Side-chain replacements in a minibinder against a Rhodopirellula DUF4430 protein

The target is a DUF4430 domain-containing protein from Rhodopirellula, possibly a single domain of it: MIEDYAPTGEVTFDFVIDDETTKSYVVDNVAAGSTLETLMRNLSSPKMEIGGEGTTAFVNSIEGIATNATRGWTYTVDGEFATKGIGTMELNPPTKIVWKYTTFEEATAEKE

The starting binder has 63 residues: MIIFENLSKEEAEEALEEIVKEAEEKGYSLSKFWQTIYIAYQSEEDYEEELELGDKTIIIKKN

The target site comprises strands carrying F58, N60 and T74, loops spanning T67–R71 and F81–G85, and a helical stretch from F104 to K111. All structures and binding effects are computed estimates, untested by experiment. Each mutant derives from, and is compared with, the best design so far, called the working design. At the outset, the model cannot confidently place the binder on the target.

1. Y38M in binder helix 2 accompanies S43T in the following loop; neither original residue has assignable contacts. Once these are introduced, the predicted interaction stays about the same. Placement remains uncertain, and neither replacement is kept.

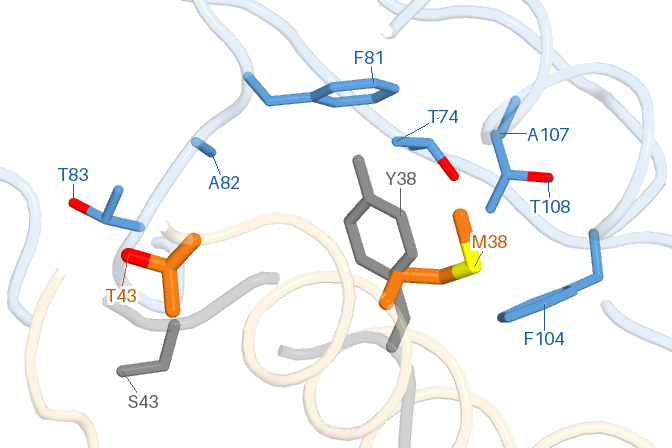
Y38M and S43T with target T74, F81–T83, F104, A107 and T108; close-ups show old side chains gray, new ones orange and target residues blue. Each close-up shows one of several predicted models, with close polar atoms joined by dashes; only those that persist from model to model count as bonds in the text.

2. I37V shortens a helix 2 side chain, also without known partners. There is reason to expect binding that is neither stronger nor weaker. The binder still lacks a reliable position, so the working design stands.

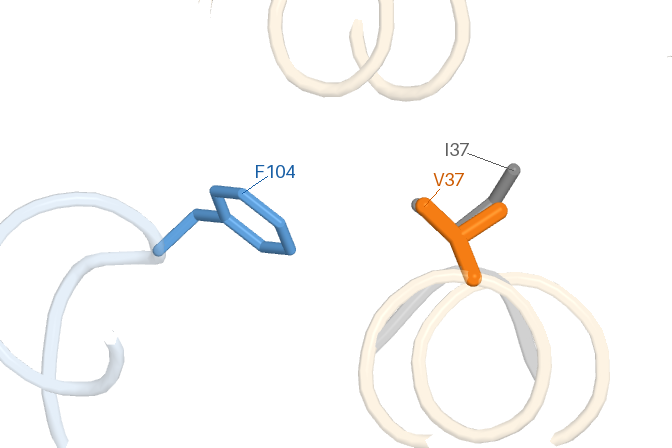
I37V with target F104.

3. S31A and Q42M replace two polar helix 2 residues whose contacts are unknown. Given this pair, the model expects improved binding. A defined complex emerges, with A31 against target F58, N60 and T67, and M42 against target T83, T108 and K111. Less polar side chains are probably easier to bury here, although their contributions cannot be separated. Both are kept.

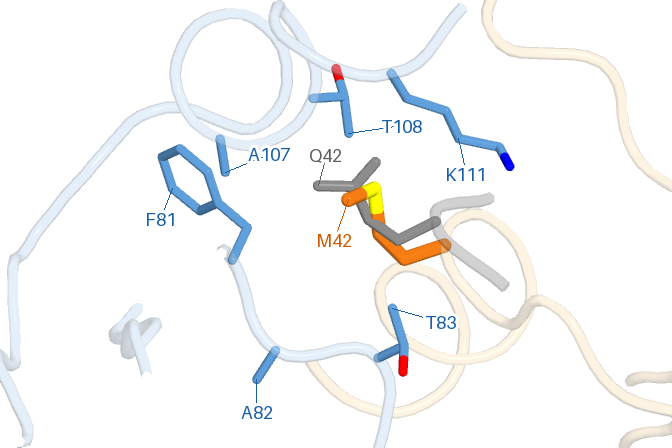
Q42M with target F81–T83, A107, T108 and K111.

4. A12G removes a helix 1 methyl group that touches target F104, while A31Q enlarges the residue facing target F58, N60 and T67. This mutant is predicted to bind more loosely, and its placement becomes uncertain. Glycine may destabilize the helix, or glutamine may crowd a close fit. Both are discarded.

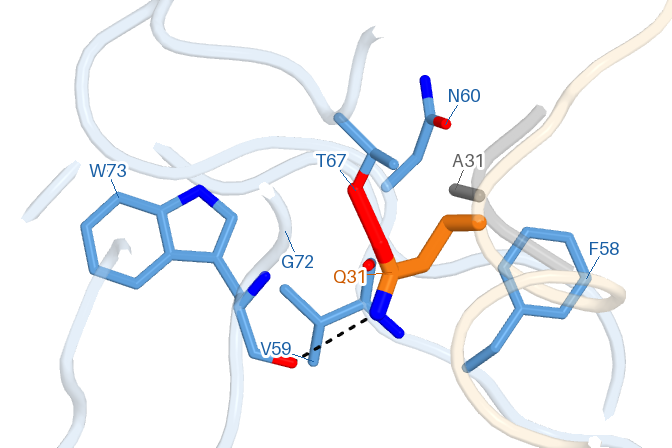
A31Q with target F58–N60, T67, G72 and W73.

5. I39F and M42T alter helix 2, where I39 lies against target T83–G85 and M42 against target T83, T108 and K111. The variant loses predicted affinity. No reliable complex is obtained, perhaps because the ring is too bulky or threonine too short. Neither is retained.

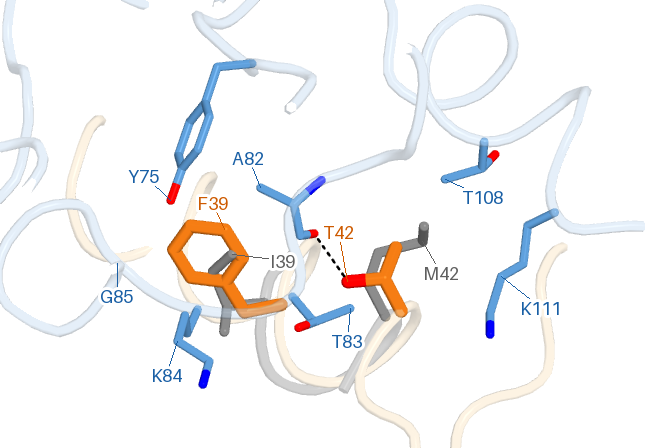
I39F and M42T with target Y75, A82–G85, T108 and K111.

6. L16E puts a charge in helix 1 where leucine touches target F104. Y38F removes the hydroxyl from a ring contacting target T74, F104, A107 and T108. Once both are introduced, the modeled interaction weakens and the binding position becomes doubtful. Burying glutamate beside an aromatic ring is plausibly costly, though the hydroxyl may also matter. The working design stands.

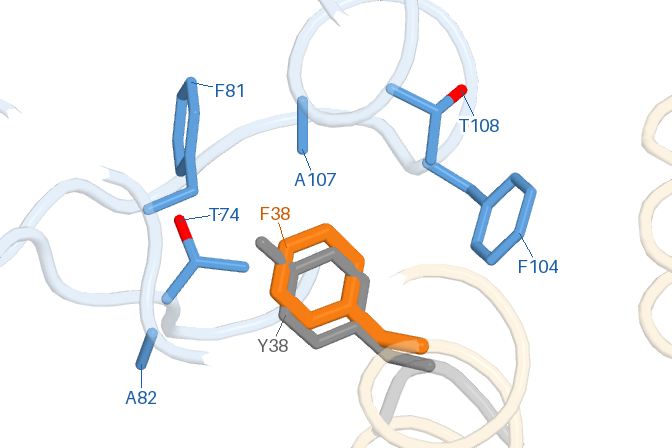
Y38F with target T74, F81, A82, F104, A107 and T108.

7. S43A changes a binder loop residue that only grazes target T83. There is reason to expect stronger binding. Alanine makes equally little contact, while binder S29 now reaches target F58. The local contacts do not explain the gain, which may reflect a shift in how the binder sits. A43 is kept.

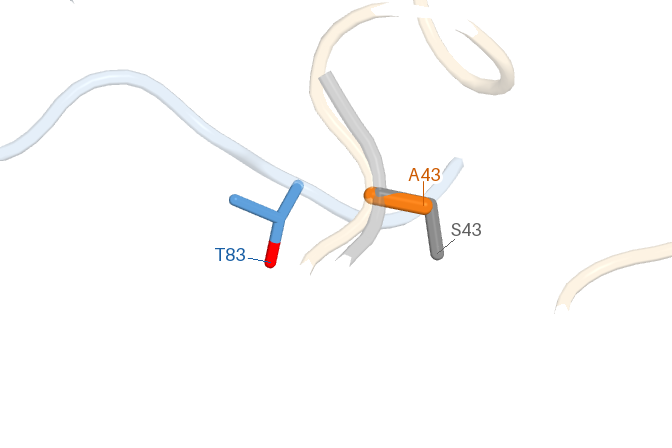
S43A with target T83.

8. F33V and I39L both lie in helix 2. F33 has no persistent target partner, whereas I39 rests on target T83–G85. Given these replacements, the model expects improved binding. V33 makes no lasting contact either, and L39 touches target K84. Binder Y38 gains a hydrogen bond to the target A82 backbone, K9 meets target T108, and I37 meets target F104. Contacts of binder S29, A31 and Y38 with target F58, T67 and F104, respectively, disappear. The helix seems to settle differently, and both replacements are carried forward.

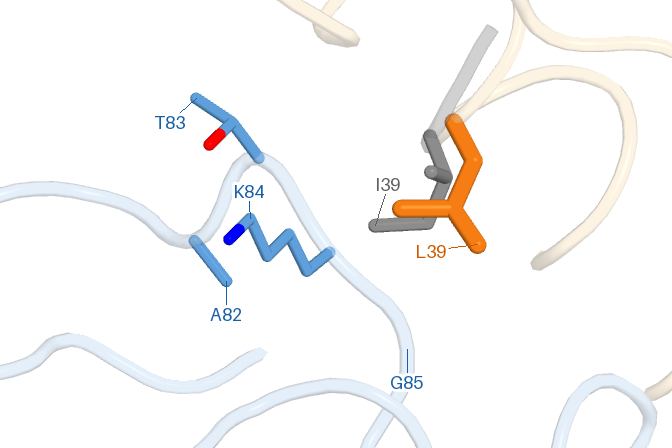
I39L with target A82–G85.

9. E13Y and V20R alter helix 1. E13 touches target F104 near the like-charged E105, and V20 touches target A69. This mutant is predicted to bind about as tightly as the working design. Y13 keeps the F104 contact without the charge, and R20 adds a hydrogen bond to the A69 backbone. Binder Y41, however, loses target F104, possibly offsetting these benefits. Neither is adopted.

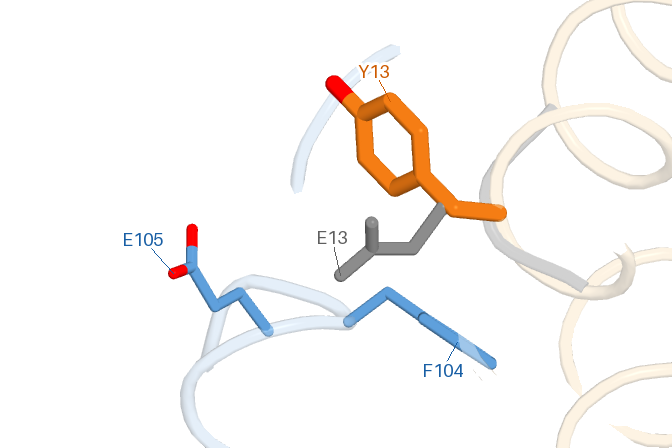
E13Y with target F104 and E105.

10. L39M changes the residue against target K84, and E45A changes a loop residue without a steady partner. The variant loses much of its predicted affinity. M39 spreads across target T83–G85, and A45 remains unengaged. Binder Y38 trades its hydrogen bond to target A82 for contact with F104. Binder Q35 leaves target F58 and shifts its hydrogen bond from the A57 backbone to that of V59. Helix 2 may be displaced despite methionine's broader contact. Both are discarded.

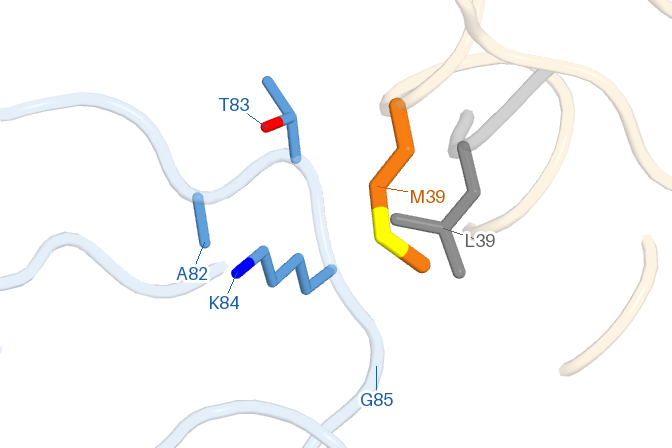
L39M with target A82–G85.

11. K9P replaces a helix 1 lysine that lies against target T108 and hydrogen-bonds to its backbone. Once proline is introduced, the predicted interaction weakens sharply. P9 has no lasting target contact, and new contacts of binder A31 with target T67 and M42 with target F81 do not compensate. Proline cannot donate the hydrogen bond and may also distort the helix. K9 stays.

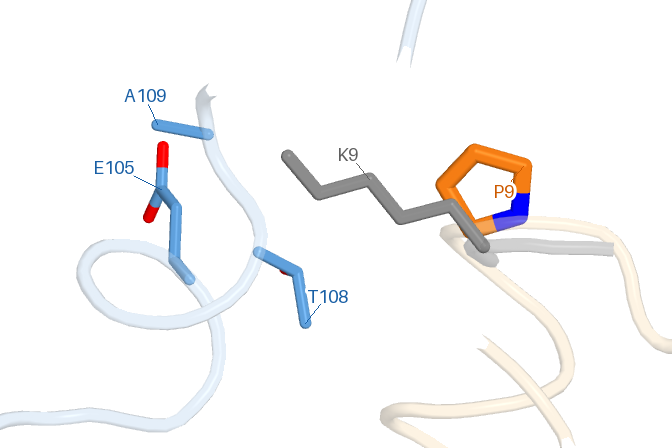
K9P with target E105, T108 and A109.

12. E24L changes a helix 1 residue that brushes target A69, and I37V trims one touching target F104. There is reason to expect essentially unchanged binding. Both contacts persist, and binder K9 also reaches target E105. These positions appear to tolerate the replacements, but neither is kept.

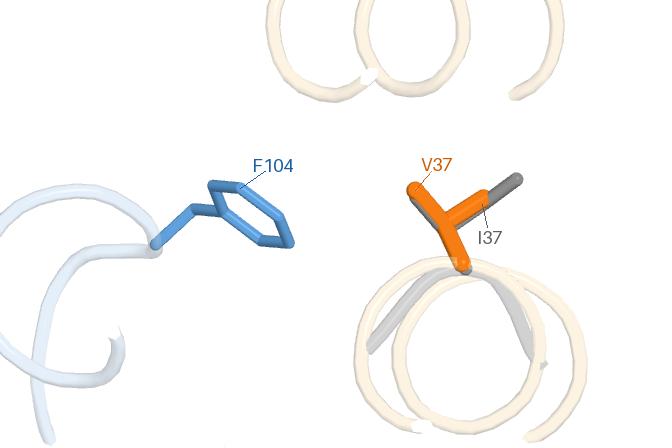
I37V with target F104.

13. W34F and Q35N shrink neighbors in helix 2. W34 nestles among target T67, R71, G72, T74, T103 and F104, while Q35 touches target F58 and hydrogen-bonds to the A57 backbone. Given this pair, the model expects improved binding. F34 retains all of tryptophan's partners, and N35 keeps F58 without the hydrogen bond. Smaller side chains may fit more comfortably, though the contacts alone do not explain the gain. Both enter the working design.

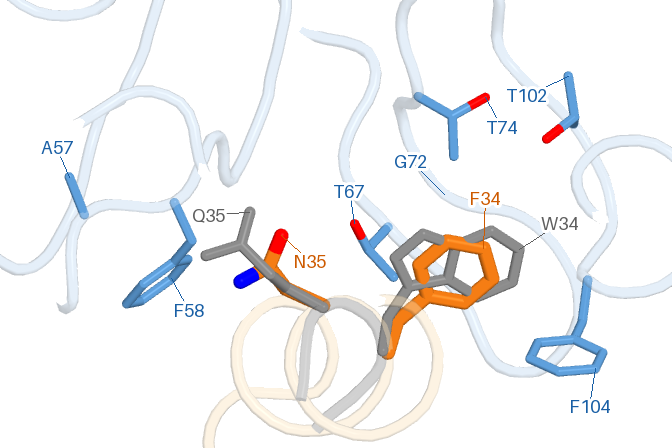
W34F and Q35N with target A57, F58, T67, G72, T74, T102 and F104.

14. A31I enlarges the residue against target F58 and N60, while E49D shortens a strand residue that skims target T56. This mutant is predicted to bind far more loosely. D49 still skims T56, but I31 retains only F58. Binder L30 loses target N68, F34 loses target T74, and Y38 again exchanges its A82 hydrogen bond for F104 contact. Added bulk probably wedges helix 2 away. Neither is kept.

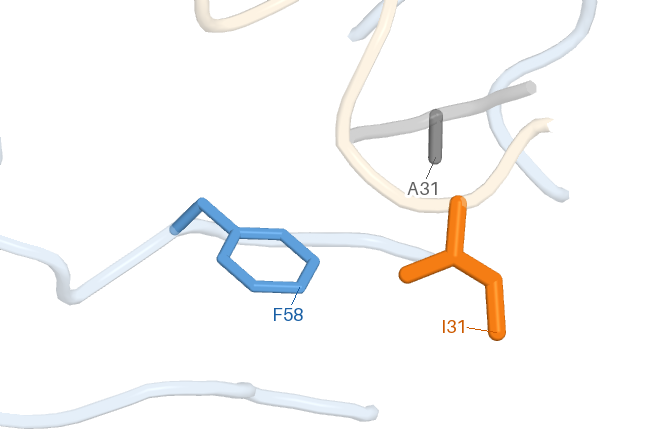
A31I with target F58, the old binder superimposed on the new pose.

15. L39A truncates the side chain now touching target K84 and G85, and E44W enlarges a loop residue against target T83. The variant loses considerable predicted affinity. W44 still touches T83, but A39 has no steady partner, and binder Y38 once more gives up its hydrogen bond to target A82. Alanine may be too short to support this end of the helix, although tryptophan could share responsibility. Both are discarded.

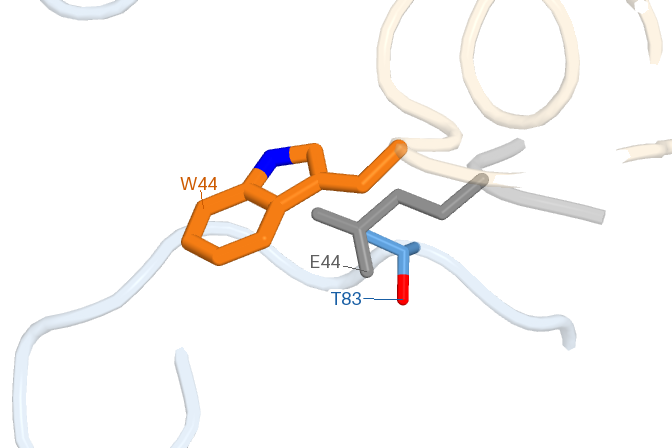
E44W with target T83.

16. E24D shortens the residue grazing target A69, and A31L enlarges the one against target F58 and N60. Once these are introduced, the modeled interaction weakens greatly. D24 loses its marginal contact. L31 keeps both partners, but binder F34 loses target T74, as it does in mutant 14. The repetition suggests that bulk at position 31 disturbs the nearby ring. The working design stands.

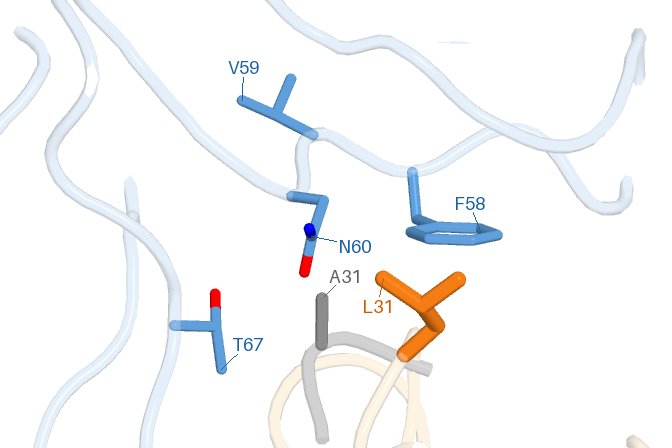
A31L with target F58–N60 and T67.

17. L30A shortens a helix 2 residue resting on target N68, and D55G alters a loop residue with no regular target contact. There is reason to expect much weaker binding. A30 only brushes target T67 and N68, and G55 remains unengaged. Binder F34 loses target T103, although E24 gains a hydrogen bond to the target A69 backbone. Lost leucine packing is a plausible cause, as is extra loop flexibility. Neither is retained.

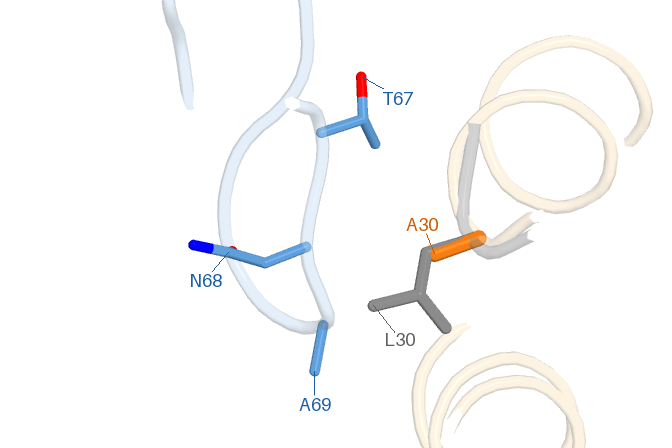
L30A with target T67–A69.

18. F34Q replaces the ring surrounded by target T67, R71, G72, T74, T103 and F104, while E44S shortens the residue against target T83. Given these replacements, the model expects greatly diminished binding and can no longer place the binder reliably. Flexible, polar glutamine probably cannot fill a space that accepts either aromatic residue, though E44S may contribute. Both are discarded.

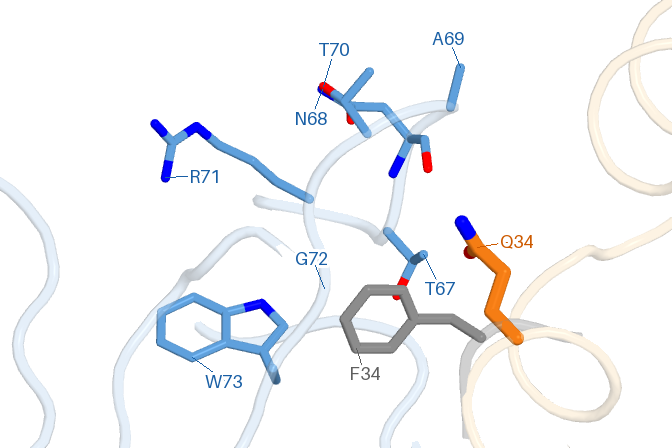
F34Q with target T67–W73, the mutant superimposed on the earlier design's pose.

The best design is mutant 13, which carries S31A, F33V, W34F, Q35N, I39L, Q42M and S43A. Its interface is confidently modeled, and its predicted binding is far better than that of the starting binder.

Final sequence: MIIFENLSKEEAEEALEEIVKEAEEKGYSLAKVFNTIYLAYMAEEDYEEELELGDKTIIIKKN

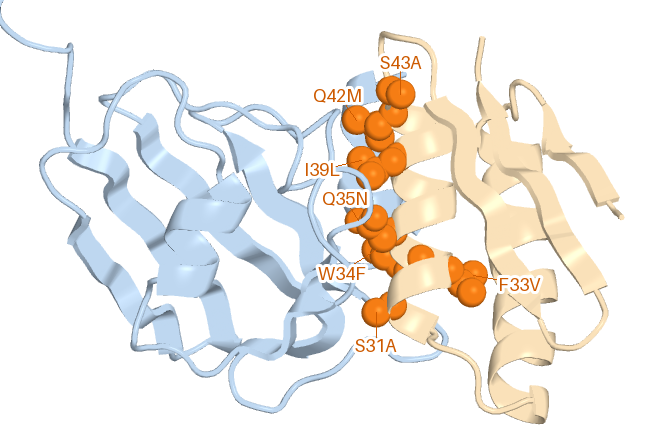
The final complex, with the target pale blue, the binder pale orange and side chains that differ from the start as orange spheres.

The predictions favor an interface carried mainly by binder helix 2, although paired replacements leave most individual contributions uncertain. Position 34 suits an aromatic ring between the target's T67–R71 loop and F104, and position 31 suits a small alanine against target F58 and N60. The favored supporting residues are leucine at 30 against target N68, asparagine at 35 against target F58, leucine at 39 against target K84 and G85, and methionine at 42 against target T108 and K111. Tyrosine at 38 supplies both packing and a hydrogen bond to the target A82 backbone, and alanine is preferred at 43. In helix 1, nonpolar A12 and L16 cover target F104, while lysine at 9 reaches target T108.

The predictions argue against proline at 9 and, less directly, against bulk at 31, a polar replacement for the ring at 34, charge at 16, and shortening at 30, 39 or 42. They favor preserving the seating of helix 2 over simply adding contacts or hydrogen bonds.